# Recognizing a phage head-tail adaptor with an antibody Fv

The target, a putative SPP1-family phage head-tail adaptor from Eubacteriales, poses a problem of mixed chemistry. Its strands present aromatic and aliphatic side chains among lysines and glutamates, so a binder must cover nonpolar surface while accommodating the charges around it. All structures and outcomes here come from computation, not from laboratory measurement.

Target: MFYNKKIYLLEEVPGYVDDYGIYHEAGEEIKKSIKCDVQPYSTERLYRDYGFNDKVTKRVFCDKDDDIKTGVKCLYQGEKYVITRVIEWDDYMEVMLYAE

Starting Fv: VH: EVQLVESGPALVKPTQTLTLTCSFSGFSLSALGITVSWIRQPPGKALEWLALIASIKGDDYITYSSSLKTRLTISKDTSKSQVVLTMTNMDPVDTATYYCARLEGPKGVYRYYLALWGRGTLVTVSS VL: QPVLTQPPSASGTPGQRVTISCSGSSSIIDGKGFSWYQQVPGTAPKLLIYGSSNRPSGVPDRFSGSKSATSASLAISGLQSEDEADYYCAAKDYRRVFGTVFGGGTKLTVL

Predicted starting complex, target first:
Amino acid sequence: MFYNKKIYLLEEVPGYVDDYGIYHEAGEEIKKSIKCDVQPYSTERLYRDYGFNDKVTKRVFCDKDDDIKTGVKCLYQGEKYVITRVIEWDDYMEVMLYAE
Amino acid sequence: EVQLVESGPALVKPTQTLTLTCSFSGFSLSALGITVSWIRQPPGKALEWLALIASIKGDDYITYSSSLKTRLTISKDTSKSQVVLTMTNMDPVDTATYYCARLEGPKGVYRYYLALWGRGTLVTVSS
Amino acid sequence: QPVLTQPPSASGTPGQRVTISCSGSSSIIDGKGFSWYQQVPGTAPKLLIYGSSNRPSGVPDRFSGSKSATSASLAISGLQSEDEADYYCAAKDYRRVFGTVFGGGTKLTVL
């Protein structure tokens, strides 16, 4: 695999009250970057290729990473996606992304 | 004291590449969560967001205005305390005051508002 | 492309209360964090309201902000001649973390 692209994993940060008593709403922060290859893909192709019914608009190939899980949100080219399926292979992951 | 100052040419000819530098003091670009953005304002017109660069663990996060993405490049030089914006193929409609600004959230957790602005630098695109 | 809509102008007399509206689309605008900026002509914008309703230090309490879904409102009570300026709302672009969408601006005139 030739990994010349990046996705950025997001994590939810809870709301909190600061030292001055001001409430700050929950938000999203960028946790880390993942070097990868990203390809167009589709819900129809996922079902045809693997028999899964998850929604998909991109698929990602990357090294294994413990933070890559179904339901995790990420950014690709500044746009937000959710991970809808993870397929682990011996030496790499295949990750399905859906644009919300 | 935290400060941001824009610098670059006041006059650019059509088709040339514009390079703008945002120089700052009082904070480190390598600190996690520090985010710097570029905004422009044509004379008498509204503010337009251009791009940002944010420091993350072991990397940078960069995003651009979708309408200008093919013309913009943003980078940082932590050792010089600078953020650099490059915009290719300048046209007279790109005449504007260009601002850099630091996005701030409480304790660096949320980066949704432009807390600290530079004074701006006017760039005129004319032959 | 994403849009926050503001009235192009507003006016009031000294001592009155003026409100400036800001509305956007739910598909693009994350309603969690509106901000407002004041721009006196010839100067850089200044942060006036963040997190939809919070004032930074140094901003008078006659400035207040509120939100509803993908809309926001700035209120200025006890209007003063020095409040004559352009006012911009901004919000997070839902699809681009840290991306900013600005409104078109409102020119406030104090009569």

The prefixes H: and L: mark the antibody's heavy and light chains, each numbered sequentially; unprefixed residues belong to the target. Each trial is compared with the parent sequence, the best design up to that point.

## Trial 1: H:I56M and H:P106K

H:I56 in CDR-H2 rests against Y8 and I30, and H:P106 in CDR-H3 against H24. The variant underperforms in silico and cannot be placed reliably on the target. Exchanging compact side chains for long, flexible ones may loosen the fit at either site.

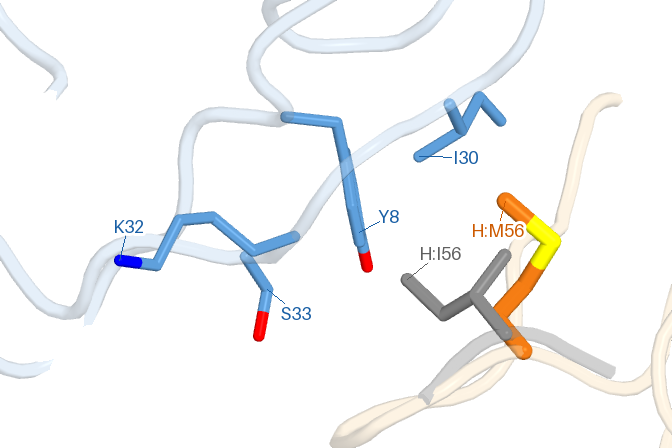
H:I56M overlaid on the parent's pose near Y8 and I30, with the old side chain gray, the new one orange and target residues blue. Only one of the repeated predictions is pictured each time, with dashes for its possible hydrogen bonds; the text counts only contacts that most of the models share.

## Trial 2: L:N54E and L:Y94F

L:N54 in CDR-L2 grazes I22 and Y23, while L:Y94 in CDR-L3 grazes K80. Together the replacements are predicted to weaken binding. No dependable pose emerges, and such light original contacts offer little explanation.

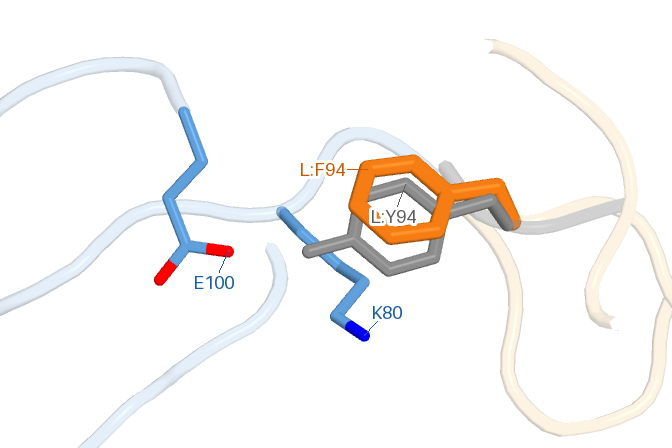
L:Y94F beside K80 and E100.

## Trial 3: H:Y110S

The ring of H:Y110 in CDR-H3 lies against Y16. Predicted binding is essentially unchanged, and the parent sequence stays. Serine hydrogen-bonds to E29 and the E28 backbone, and the framework residue L:K67 gains a salt bridge with E25. These polar contacts may offset the lost aromatic packing.

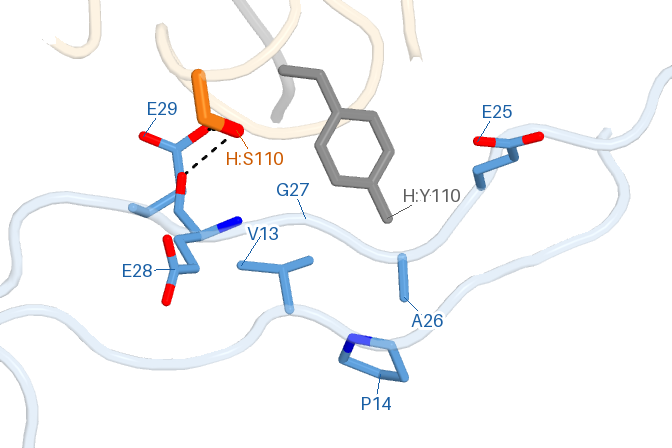
H:Y110S near G27, E28 and E29.

## Trial 4: H:R111N and L:V97P

H:R111 in CDR-H3 forms a salt bridge with E29, and L:V97 in CDR-L3 contacts L10 and L75. This pair outperforms the parent sequence by a wide margin in silico and is carried forward.

Asparagine finds no stable partner, while proline keeps the L75 contact. Elsewhere, H:P106 reaches Y16, L:K67 pairs with E25, and L:R96 packs against E79. The loops may seat better overall, perhaps helped by proline's rigidity, but neither replacement can be credited separately.

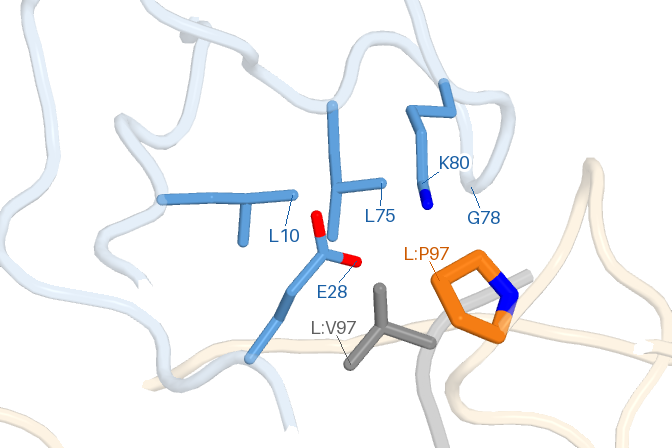
L:V97P among L10, L75 and K80.

## Trial 5: L:R96L

L:R96 in CDR-L3 lies along E79 and forms a salt bridge with it. Leucine is predicted to weaken binding greatly. It makes no lasting contact, and neighboring L:R95 loses its backbone hydrogen bond with K80. H:I56 gains contact with K32, evidently without compensating. The arginine probably anchors this loop through both its charge and its reach.

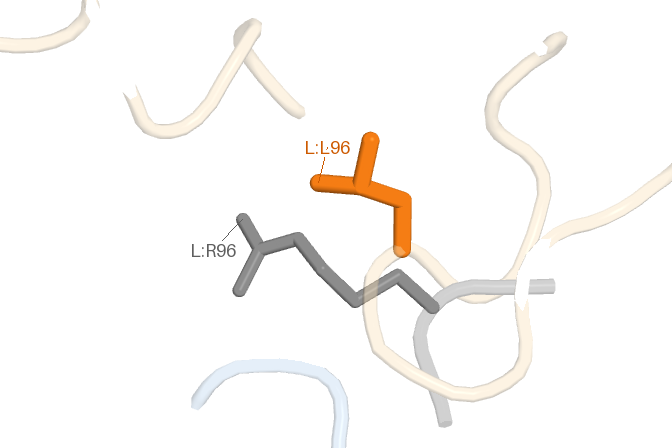
L:R96L, with the parent overlaid on the new pose and no target residue near enough to draw.

## Trial 6: L:Y50F

The framework residue L:Y50 brushes I22 and H24. The variant performs on a par with the parent sequence in silico and is not adopted. Phenylalanine settles against I22, suggesting that the hydroxyl matters little here.

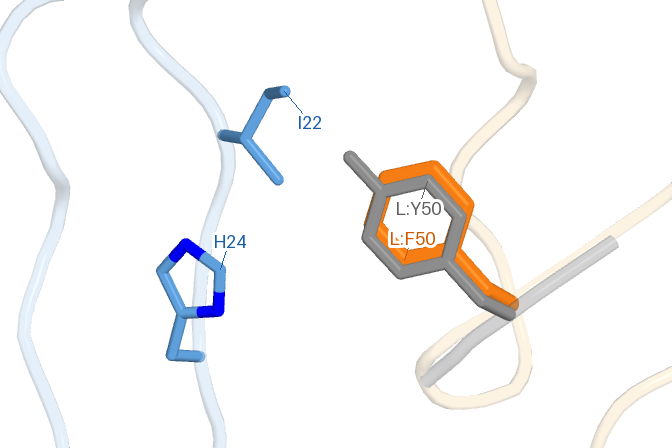
L:Y50F beside I22 and H24.

## Trial 7: H:Y112P and L:R96L

H:Y112 in CDR-H3 has no persistent target contact, whereas L:R96 engages E79. The combination underperforms severely in silico. Neither new residue holds the target, and the pose shifts: L:Y50 gains contacts with I22 and Y23, but the links from H:Y61 to L75, L:K67 to E25 and L:R95 to the K80 backbone disappear. L:R96L alone already produces a large predicted loss, so the proline's effect is unclear.

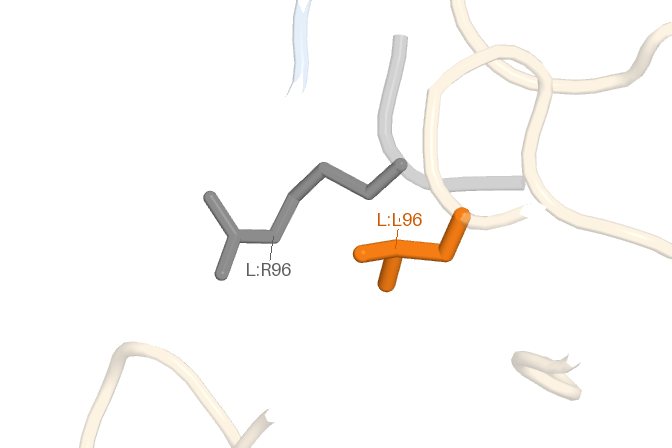
L:R96L, with the parent superposed on this variant's pose and no target residue within drawing range.

## Trial 8: H:K57P

H:K57 in CDR-H2 makes no consistent contact with the target. Proline is predicted to strengthen binding, and this variant becomes the parent sequence. The new ring only skims I30 and K31. The benefit may come from stiffening the loop beside H:I56, or from removing a positive charge near K31.

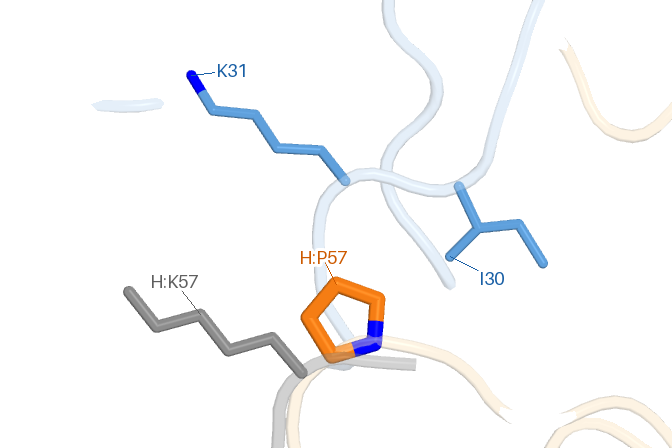
H:K57P next to I30 and K31.

## Trial 9: L:G31E and L:K32S

In CDR-L1, L:G31 has no regular partner, and L:K32 lightly touches E25 and A26. The variant underperforms in silico. Both new residues make only glancing contact with E25. A more negative loop may be unwelcome beside this glutamate, though losing the glycine could matter in itself.

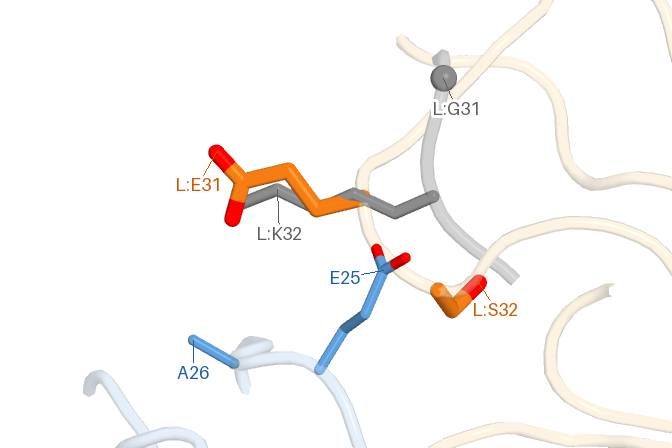
L:G31E and L:K32S near E25 and A26.

## Trial 10: H:D60G and H:N111S

H:D60 in CDR-H2 grazes Y8, and H:N111 now hydrogen-bonds to the E25 backbone. These replacements are predicted to weaken binding sharply, and the complex has no trustworthy pose. Glycine may make CDR-H2 too mobile, or serine may be too short to reach E25.

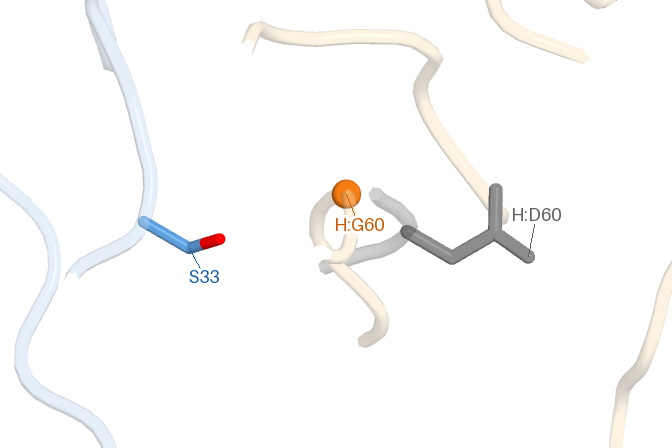
H:D60G near S33.

## Trial 11: L:G33I and L:S52T

L:G33 in CDR-L1 and L:S52 in CDR-L2 both sit at the fringe of E25. In silico, the pair underperforms badly. Isoleucine presses against E25, threonine loses touch, and L:F98 leaves I30, although L:Y50 gains I22. Added bulk near E25 plausibly displaces the light chain.

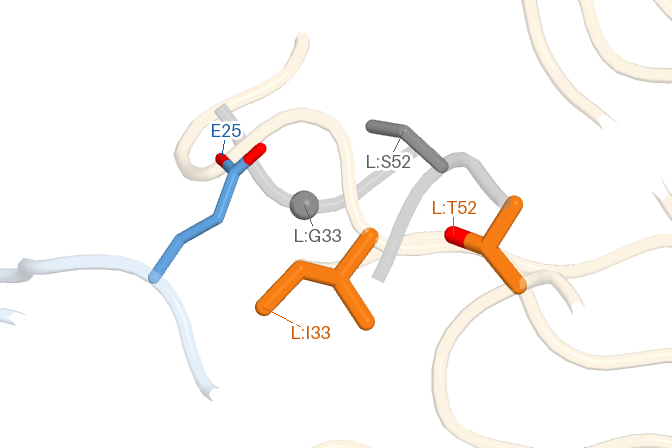
L:G33I and L:S52T around E25.

## Trial 12: H:G108K and H:V109A

In CDR-H3, H:G108 brushes V13, E28 and E29, while H:V109 shares a backbone hydrogen bond with E28. The replacements are predicted to weaken binding. Lysine finds no steady partner despite the nearby acids, and the alanine backbone bonds to E29 instead. The loop may lose its alignment with the target strand.

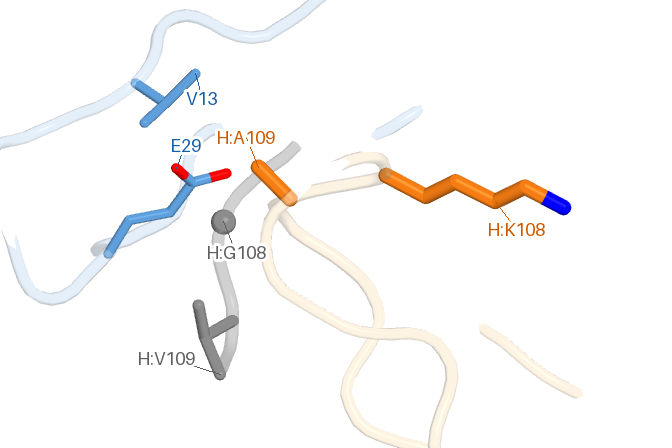
H:G108K and H:V109A near V13 and E29, with the parent overlaid on the new pose.

## Trial 13: L:K32S and L:R95F

L:K32 skims E25 and A26. L:R95 in CDR-L3 forms a salt bridge with E79 and hydrogen-bonds to the backbones of K80 and E100. The variant underperforms heavily in silico.

Serine still grazes E25 and L:P97 gains contact with K80, but phenylalanine only brushes the arginine's former partners. Losing that polar network is the likelier cause, although L:K32S may contribute.

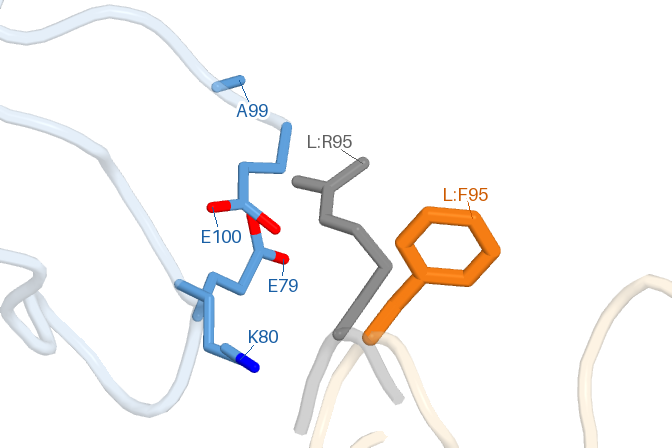
L:R95F beside E79, K80 and E100.

## Trial 14: H:K107E and H:V109L

H:K107 in CDR-H3 lies against V13 and Y16, bonding to Y16 through its backbone; H:V109 pairs with the E28 backbone. The combination is predicted to weaken binding. Glutamate retains only V13, and leucine merely grazes E28 and E29. The lost hydrogen bonds, or another acid near these glutamates, could be responsible.

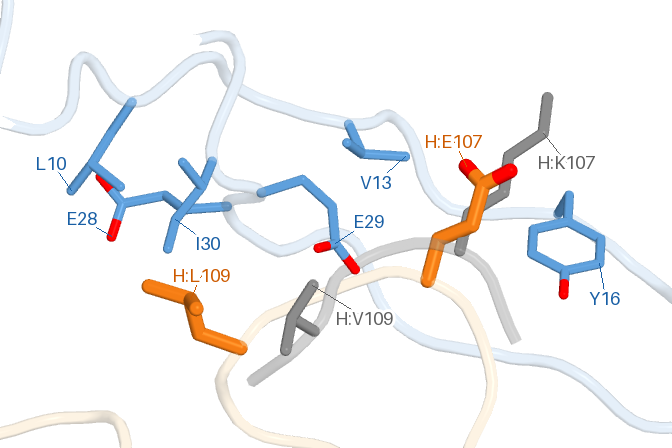
H:K107E and H:V109L among V13, Y16, E28 and E29.

## Trial 15: L:G31K and L:Y94W

L:G31 stays clear of the target, and L:Y94 lightly touches K73, K80 and E100. This variant underperforms in silico. Lysine finds no partner, tryptophan remains peripheral, and the salt bridge between L:K67 and E25 disappears. Both charges tried at L:G31 accompany predicted losses, hinting that glycine suits the loop, though neither is tested alone.

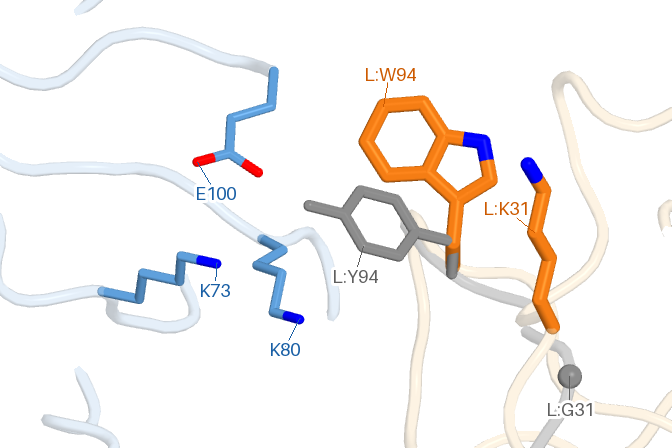
L:Y94W and L:G31K, shown with K73, K80 and E100.

## Trial 16: H:Y61D and H:Y110L

H:Y61 in CDR-H2 covers Y8, I30 and L75, while H:Y110 now hydrogen-bonds to E28. The pair is predicted to weaken binding drastically, leaving the pose uncertain. Aspartate is a poor chemical match for this nonpolar patch and is the stronger suspect, but leucine also lacks the tyrosine's hydroxyl.

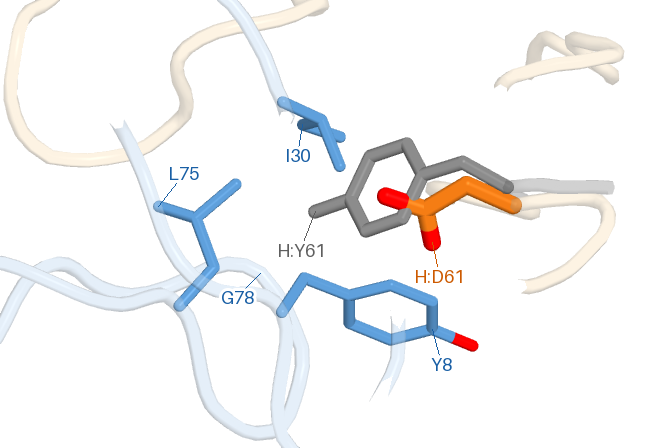
H:Y61D overlaid on the parent's pose near Y8, I30 and L75.

## Trial 17: H:D60W and H:Y110S

H:D60 has only marginal contact with Y8, and H:Y110 bonds to E28. The variant outperforms the parent sequence in silico, and both replacements are kept.

Tryptophan still only grazes Y8, whereas serine hydrogen-bonds to the E28 backbone. H:P57 now packs against K31, and L:P97 against K80. The smaller residue may let CDR-H3 approach the strand more closely. However, H:Y110S alone is neutral in an earlier parent, so the gain may depend on tryptophan or on the intervening replacements.

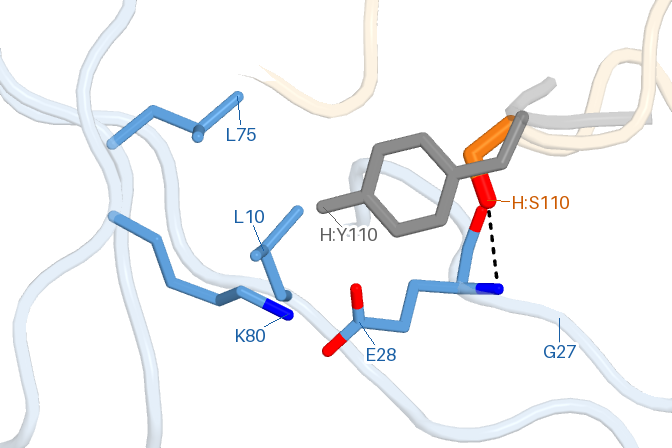
H:Y110S near G27 and E28.

## The resulting Fv

The best design carries H:K57P, H:D60W, H:Y110S, H:R111N and L:V97P. It far outperforms the starting Fv in silico, and its interface is predicted with confidence.

Final Fv: VH: EVQLVESGPALVKPTQTLTLTCSFSGFSLSALGITVSWIRQPPGKALEWLALIASIPGDWYITYSSSLKTRLTISKDTSKSQVVLTMTNMDPVDTATYYCARLEGPKGVSNYYLALWGRGTLVTVSS VL: QPVLTQPPSASGTPGQRVTISCSGSSSIIDGKGFSWYQQVPGTAPKLLIYGSSNRPSGVPDRFSGSKSATSASLAISGLQSEDEADYYCAAKDYRRPFGTVFGGGTKLTVL

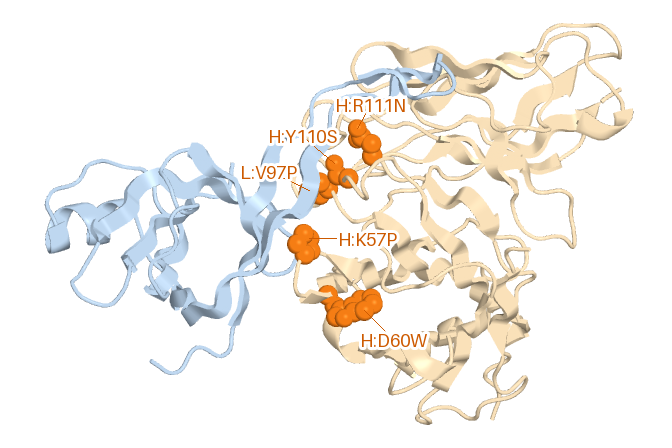
The final complex, with the target pale blue, the binder pale orange and side chains that differ from the start as orange spheres.

## What this target asks of a binder

The predictions favor nonpolar cover for Y8, I30 and L75, supplied by the branched H:I56, the aromatic H:Y61 and L:F98, and the compact L:P97. Proline also suits H:57 beside K31, and H:P106 packs against Y16 and H24.

Around this patch, they favor well-placed charges: L:R96 against E79, the best-isolated requirement, along with L:K67 against E25 and H:D59 against K6. Exposed target backbone takes hydrogen bonds from L:R95 at K80 and E100, and from the small polar H:S110 and H:N111 along E25 to E28.

The predictions disfavor leucine at L:96. Less certainly, because the evidence comes from paired replacements, they discourage removing L:R95, placing charge on the nonpolar patch, crowding E25, and replacing the loop glycines L:G31, L:G33 and H:G108. Salt bridges need judging individually, since the largest predicted gain comes in a variant that gives one up.